# Fitting a nanobody to the helix and loops of a ferredoxin:thioredoxin reductase

The surface covered by this nanobody was a stretch of helix and its neighbouring loops on ferredoxin:thioredoxin reductase from a Spirochaetales bacterium. It mixed exposed hydrophobic side chains with charged and polar ones. Every structure here was computed, and every verdict on binding came from a predicted rating of the interface, not from a measurement.

Target sequence: MNWDESDAGKAYAAQVASHRGWVVNPDQDITAHVTQSLAQIARLKGKPYCPCRDAEGQEADHDIVCPCKYATQDIQEYGQCFCGLFLSPLKDPREVTSIPERRPEPEDR

Starting nanobody: QVQLQESGGGLVQPGGSLRLSCAASGSRGRIKVMGWYRQPPGKQREWVATIASAGITAYADSVKGRFAISRDNAKNTVYLQMNDLKPEDTAVYYCNALTSRGGSWGQGTQVTVSS

Computed backbone of the complex, before any changes:
């Protein structure tokens, strides 16, 4: 992926969604924040680490390289991943106030 | 739900500066991703700038080098410093915060750049 391209974050999300059988969130106002952040993080840190978590960009953060390790279960359970970028194709989005953090605390990783 | 309130808009001459603020209320936790969109007259709303949870910023090409986004986590507030303003920056500016249910939007603040 050439992260310097203006659409790199959107293209990455589309490729992930196609591969995993997910839908990219059609709300472009949300998607623009997440995909632009992903592209910038990948440019600066070498990998598209999660923009909604405090990634340091080290090997210990491999679990939150987008799509994160927790996305499949969150999408199955809540219809969307933690950042809201990916949605289940099989469920209508449910009204939730928040998606709980599934990533273990640092001491338990 | 988080409530967002923008402020700091106004009328300014070309080359001038404005600082927009967006205060978040109704949330006890940190908002993870925040940013700004704008809607120019008669056009679709467009992305302007984003600040991610770890503080990494991203900007639309049209504002790079002129606009700076920042956040004050203690005040749950995001700012947009706008310098070297041009007539094409005229728009209603909207703050947006990303939550688990989707984006939360402010009411908007008008920025007008005119002689």
């Amino acid at each position: 992926m050439n992260w310097d391209e203006s659409d790199a974050g959107k293209a990455y999300a589309a490729q992930v969604a196609s591969h995993r059988g997910w839908v990219v969130n059609p709300d472009q106002d949300i998607t623009a924040h997440v995909t632009q952040s992903l592209a910038q993080i990948a440019r600066l840190k070498g990998k598209p680490y999660c923009p909604c978590r405090d990634a340091e960009g080290q090997e210990a953060d491999h679990d939150i390289v987008c799509p994160c390790k927790y996305a499949t279960q969150d999408i199955q359970e809540y219809g969307q991943c933690f950042c809201g970028l990916f949605l289940s194709p099989l469920k209508d989005p449910r009204e939730v106030t928040s998606i709980p953090e599934r990533r273990p605390e640092p001491e338990d990783r | 739900q988080v409530q967002l309130q923008e402020s700091g808009g106004g009328l300014v001459q070309p080359g001038g500066s404005l600082r927009l603020s967006c205060a978040a209320s109704g949330s006890r936790g940190r908002i993870k991703v925040m940013g700004w969109y704008r809607q120019p007259p008669g056009k679709q709303r467009e992305w302007v700038a984003t600040i991610a949870s770890a503080g990494i910023t991203a900007y639309a090409d049209s504002v790079k080098g002129r606009f700076a986004i920042s956040r004050d986590n203690a005040k749950n507030t995001v700012y947009l410093q706008m310098n070297d303003l041009k007539p094409e920056d005229t728009a209603v500016y909207y703050c947006n915060a990303l939550t688990s249910r989707g984006g939360s939007w402010g009411q908007g603040t008008q920025v007008t750049v005119s002689s």

Residues are numbered sequentially along each chain, without an antibody numbering scheme. At the start, the nanobody's framework residues Tyr37, Arg45 and Trp105 gathered around target Asp29. Binder Thr50 and Asn96 hydrogen-bonded to target His33, while CDR2 ran past target Gln40 to the loop from Pro51 to Asp54. Each round was built on, and compared with, the best design up to that point, called the parent sequence.

## CDR2 and the residues facing target His33

Round 1 tried A54T in CDR2, and predicted affinity was far lower. Binder Ala54 had only grazed target Arg53, Asp54 and Ala55. The variant had no reliable pose, so its contacts could not be read, but a branched threonine may have been awkward in this turn.

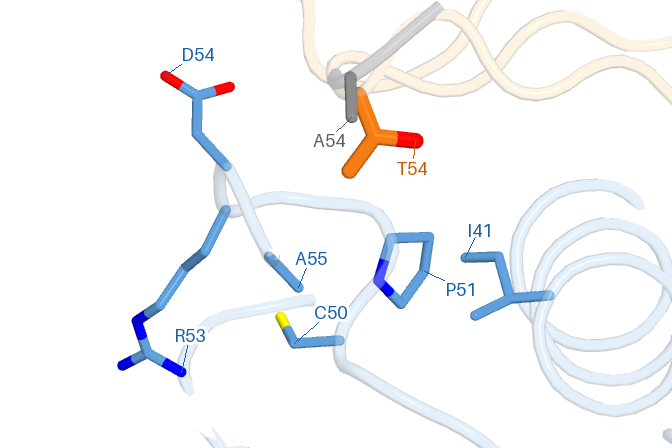
A54T near target Arg53, Asp54 and Ala55, with the old side chain in gray, the new one in orange and target residues in blue. In every panel, a dashed line is a polar contact in that particular model; the text goes by what most predictions agree on, which may be fewer bonds.

In round 2, T50E was predicted to impair binding severely. Binder Thr50, in CDR2, had both packed against target His33 and hydrogen-bonded to it, and glutamate left no convincing complex. A longer, charged side chain probably could not fit where the compact hydroxyl-bearing one had.

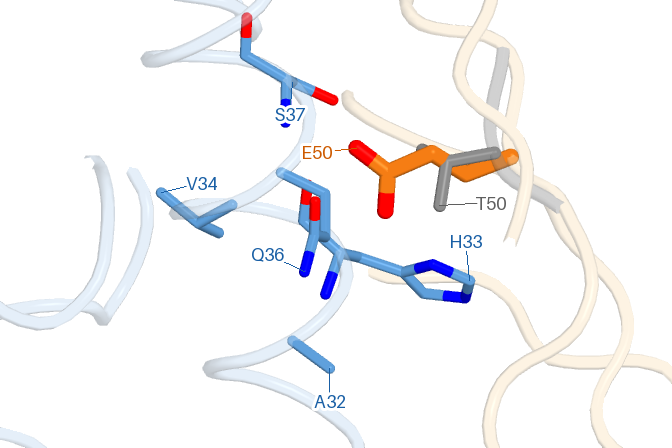
T50E laid onto the earlier design's pose, near target His33, Gln36 and Ser37.

The modelled interaction became much weaker with G35N in round 3. Binder Gly35, at the end of CDR1, had been in faint contact with target His33. The asparagine variant could not be placed with confidence, perhaps because glycine had left room that the histidine needed.

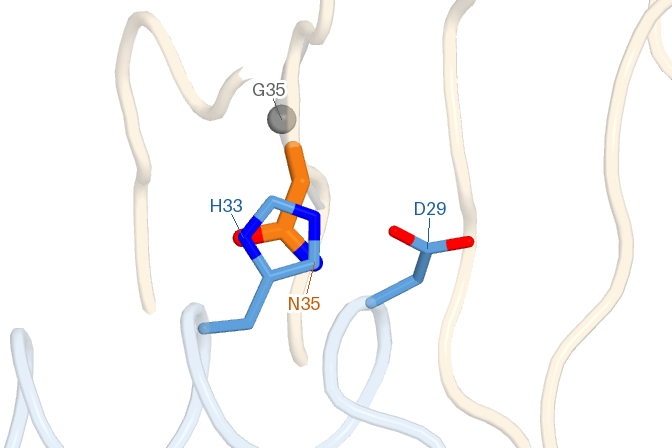
G35N laid onto the earlier design's pose, with target Asp29 and His33.

Round 4 brought N96T in CDR3 and a steep fall in predicted affinity. Binder Asn96 had rested on target His33 and formed a hydrogen bond with it. Threonine can also hydrogen-bond, but its shorter reach may explain why no dependable pose emerged.

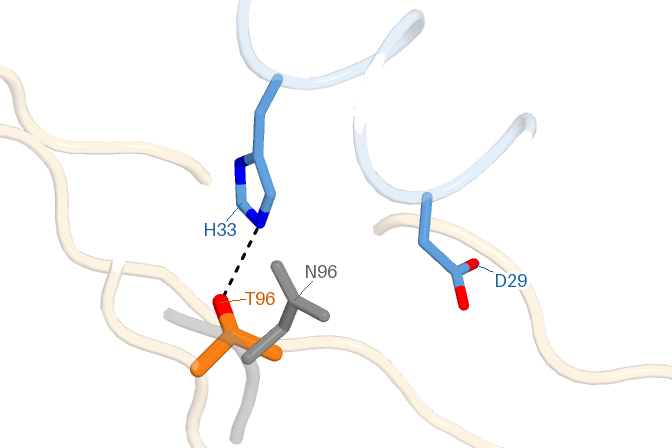
N96T beside target Asp29 and His33.

## CDR1 and CDR3 near target Cys52 and Ile30

K32W, in round 5, was predicted to impair binding heavily. Binder Lys32 in CDR1 had packed against target Cys52, whereas the tryptophan variant's placement was uncertain. A broad, rigid ring may have suited this spot less well than a slender, flexible chain.

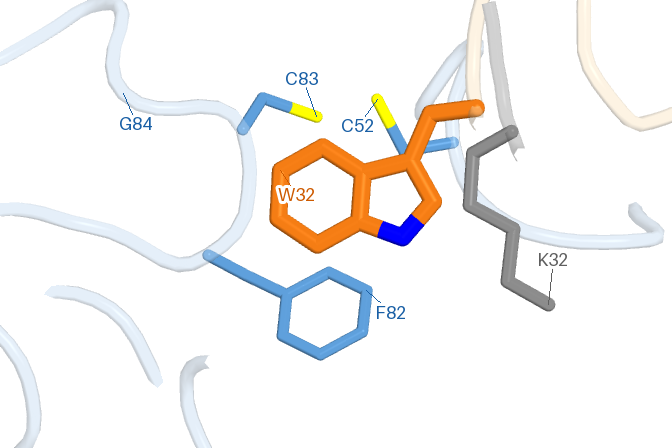
K32W near target Cys52, Phe82 and Cys83.

With L98Y in round 6, the modelled interaction got far weaker. Binder Leu98 in CDR3 had made a hydrophobic contact with target Ile30. Tyrosine, longer and polar at its tip, gave no trustworthy pose and may have crowded the site.

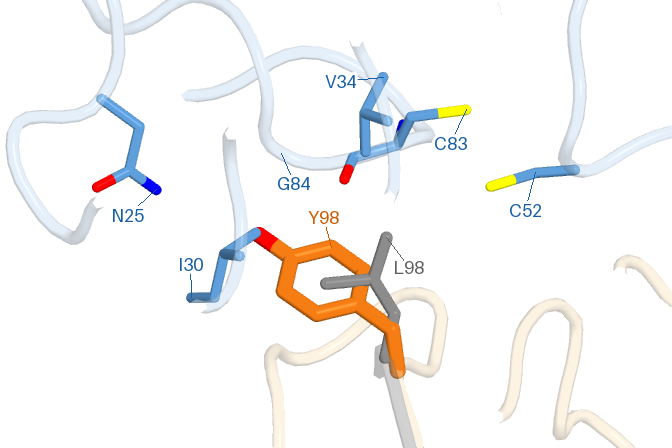
L98Y laid onto the earlier design's pose, near target Ile30, Val34, Cys52 and Cys83.

Round 7 shrank the same residue with L98A, and predicted affinity was again much lower. No reliable complex formed in the model, and a methyl group would be unlikely to reach target Ile30 as leucine had. Together, the two substitutions suggested a need for a medium-sized hydrophobic side chain.

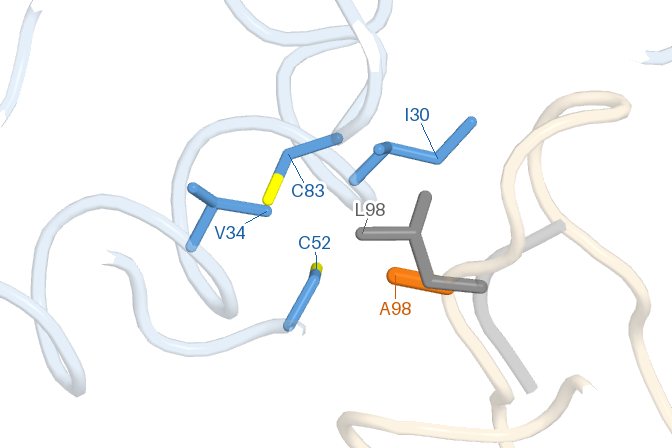
L98A with target Ile30, Val34, Cys52 and Cys83.

In round 8, S100F lowered predicted affinity. Binder Ser100 in CDR3 had brushed target Thr97, Ser98 and Ile99. Phenylalanine packed against target Gln80, Arg94, Val96, Ser98 and Ile99, and its backbone hydrogen-bonded to Gln80. These contacts did not explain the loss, but they showed that touching more of the target need not help.

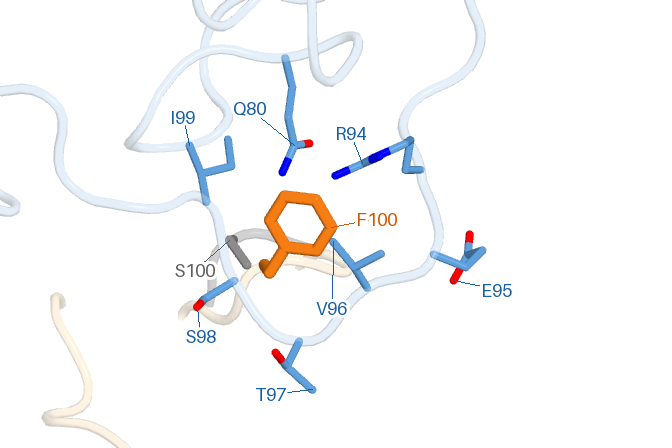
S100F among target Gln80, Arg94, Val96, Ser98 and Ile99.

Round 9 introduced M34Y in CDR1, which made the modelled interaction much weaker. Binder Met34 had hardly met target His33, yet tyrosine left the pose in doubt. This position usually points into a nanobody's core, so the ring may have disturbed the loop's support.

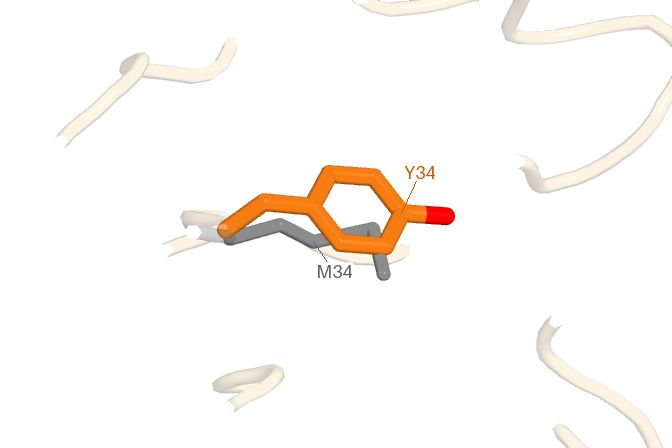
M34Y, with no target residue close enough to be drawn.

## Along CDR2 and the neighbouring strand

Round 10 made T57A in CDR2, and predicted affinity was far higher. Both threonine and alanine hydrogen-bonded to target Gln40 through the backbone, so the contacts offered no explanation. An effect on the loop's own shape was one possibility. T57A entered the parent sequence.

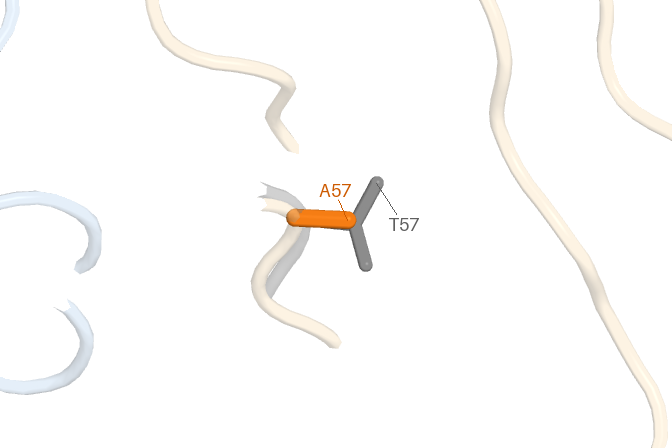
T57A, with no target residue close enough to be drawn.

G35R, in round 11, was predicted to impair binding drastically. Glycine's light touch on target His33 gave way to a complex that could not be modelled with confidence. Arginine might seem a natural partner for nearby target Asp29, but, as with asparagine, there was probably too little space.

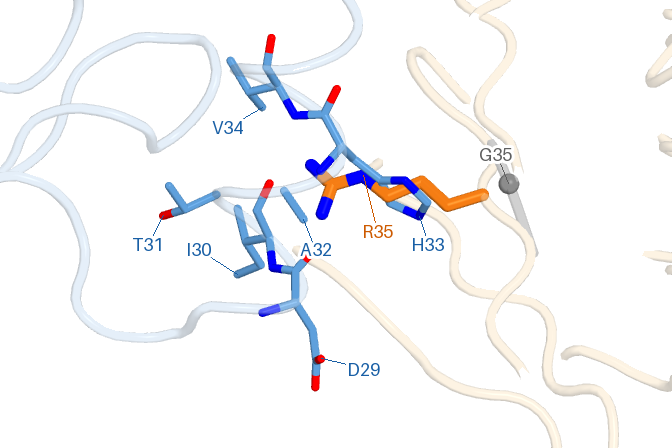
G35R laid onto the earlier design's pose, near target Asp29, Ile30 and His33.

The modelled interaction got stronger with S53R in round 12. Binder Ser53 in CDR2 had hydrogen-bonded to target Asp54, and arginine packed against that aspartate and formed a salt bridge with it, a plausible source of the gain. The backbone hydrogen bond to target Pro51 survived, as did packing on target Cys52 and Arg53. Elsewhere, binder Leu98 reached target Cys83, and binder Tyr37 lost contact with target Ala32. S53R was carried forward.

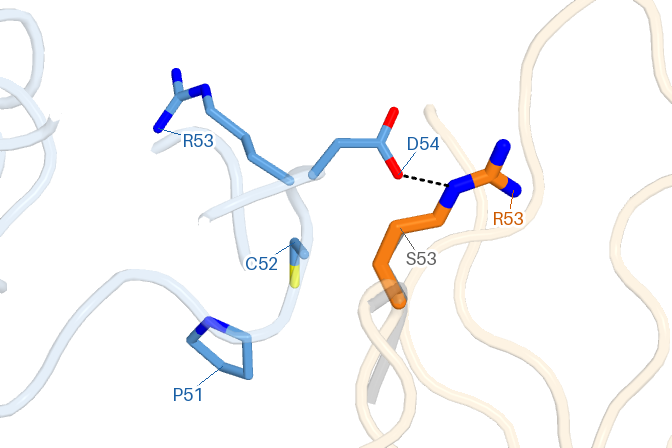
S53R beside target Pro51, Cys52, Arg53 and Asp54.

Next door, A52T in round 13 gave a lower predicted affinity. Threonine packed on target Pro51 as alanine had, and binder Tyr37 and Trp47 gained contact with target Ala32. However, binder Arg53 lost its backbone hydrogen bond to Pro51 and its packing on target Cys52 and Arg53. The extra bulk seemed to have eased CDR2 away from the target loop, and alanine stayed.

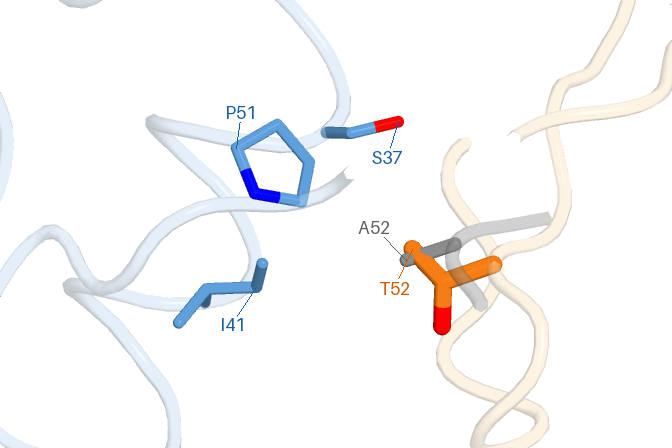
A52T near target Ser37, Ile41 and Pro51.

## The target helix from Asp29 to His33

Round 14 paired two CDR3 substitutions, R101A/G103L, and was predicted to improve binding. Binder Arg101 had packed on target Ser98, while alanine made no lasting contact. Binder Gly103 had just skimmed target Ile30, while leucine lay against Asp29, Ile30 and His33.

Binder Leu98 also traded target Cys83 for Ile30, and binder Ser100 lost a backbone hydrogen bond to target Ile99. Binder Arg30 gained a salt bridge with target Glu101, though it came close to the like-charged target Arg53. Better coverage of the helix was a reasonable explanation, but neither substitution was tested alone. Both joined the parent sequence.

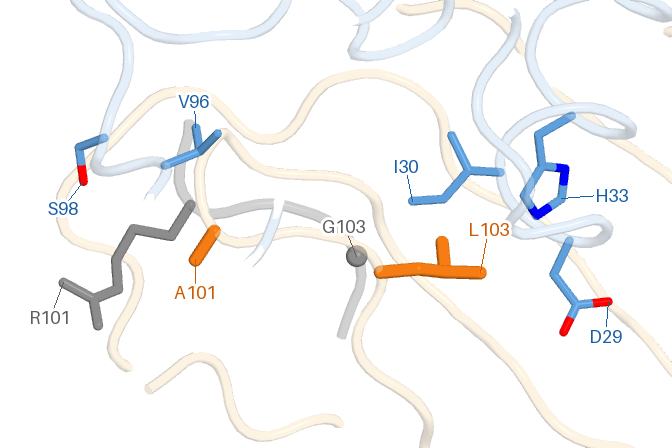
R101A/G103L with target Asp29, Ile30, His33, Val96 and Ser98.

Predicted affinity dropped sharply with G35K/T50K in round 15. Binder Gly35 had lain lightly against target His33 and Thr50 had hydrogen-bonded to it, but the double lysine variant found no credible pose. The blame could not be divided, although the result matched the earlier losses from larger residues at each position.

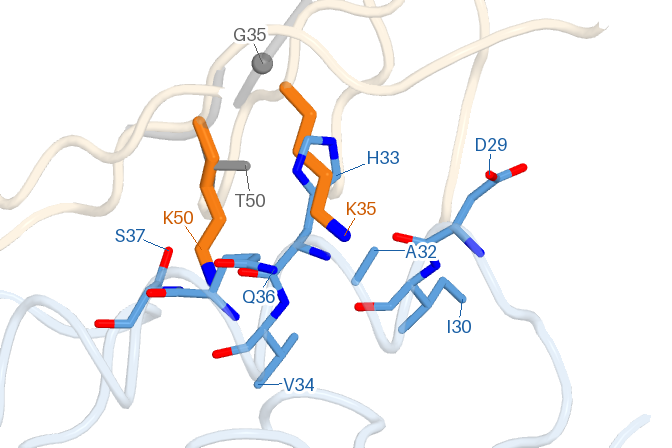
G35K/T50K laid onto the earlier design's pose, near target Asp29, His33 and Gln36.

In round 16, L103M left the modelled interaction essentially unchanged. Methionine kept leucine's packing on target Ile30 and His33 but not on Asp29. Meanwhile, binder Leu98 regained target Cys83, and binder Ser100 recovered its backbone hydrogen bond to target Ile99. Either hydrophobic chain appeared adequate, and the parent sequence kept leucine.

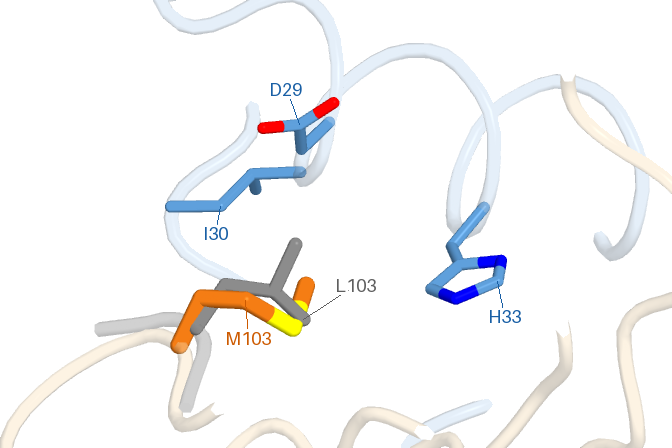
L103M against target Asp29, Ile30 and His33.

## Around target Cys52 and Phe82

Predicted affinity held about level with K32L in round 17. In the parent sequence, binder Lys32 packed on target Cys52 and Phe82 and hydrogen-bonded to the Phe82 backbone. Leucine retained only the packing, while binder Ser100 picked up a hydrogen bond to that backbone and binder Ala101 touched target Thr97. Lysine's charge thus seemed dispensable, but the substitution was not adopted.

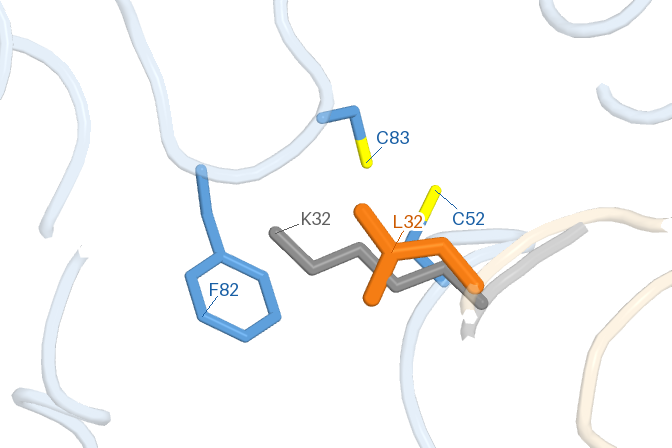
K32L beside target Cys52, Phe82 and Cys83.

Round 18 combined K32W/N96L, and the modelled interaction got much weaker. Tryptophan packed on target Cys52, Phe82 and Cys83 but lacked lysine's hydrogen bond to the Phe82 backbone. Leucine still touched target His33 but could not hydrogen-bond to it as asparagine had.

Binder Tyr37 lost His33, binder Val33 gained a backbone hydrogen bond to it and packing on target Ser37, and binder Arg30 switched its salt bridge from target Glu101 to Asp54. K32W had already fared poorly on an earlier parent sequence, so the share due to N96L remained unknown.

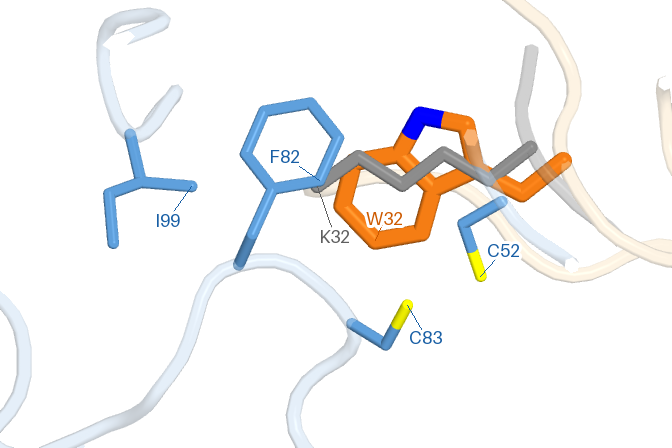
The K32W substitution of round 18, with target Cys52, Phe82, Cys83 and Ile99.

## What the target asks of a binder

The best design overall came from round 14 and carried S53R/T57A/R101A/G103L. Its interface was modelled confidently, and its predicted affinity was far higher than that of the starting nanobody.

Final sequence: QVQLQESGGGLVQPGGSLRLSCAASGSRGRIKVMGWYRQPPGKQREWVATIARAGIAAYADSVKGRFAISRDNAKNTVYLQMNDLKPEDTAVYYCNALTSAGLSWGQGTQVTVSS

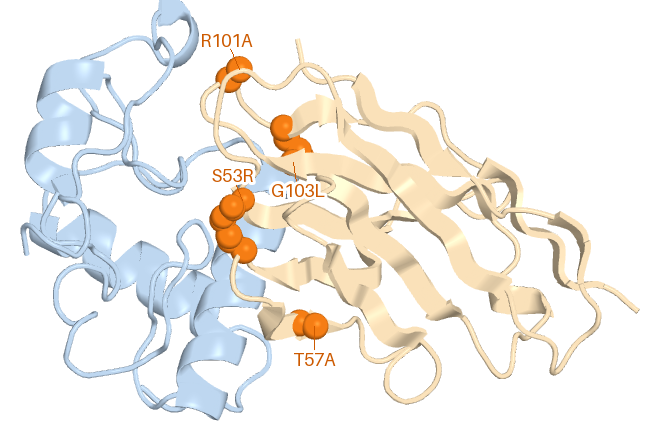
The whole final complex, with the target in pale blue, the binder in pale orange and side chains that differ from the start as orange spheres.

Around target His33, the predictions favored compact hydrogen-bonding partners, binder Thr50 and Asn96, with glycine at position 35. Target Ile30 was best served by medium-sized hydrophobic residues: leucine at binder position 98, and leucine or methionine at 103, modelled alongside Ala101. Binder Tyr37, Arg45 and Trp105 held target Asp29, and binder Ile56 lay on target Gln40, Ile41 and Lys45, though none of these was varied.

In CDR2, the predictions favored arginine at position 53 to pair with target Asp54, and alanine over threonine at 52, 54 and 57. Against target Cys52 and Phe82, either lysine or leucine served at binder position 32. They argued against aromatic rings at binder positions 32, 34, 98 and 100, against shrinking Leu98, and against crowding target His33 with long, charged side chains.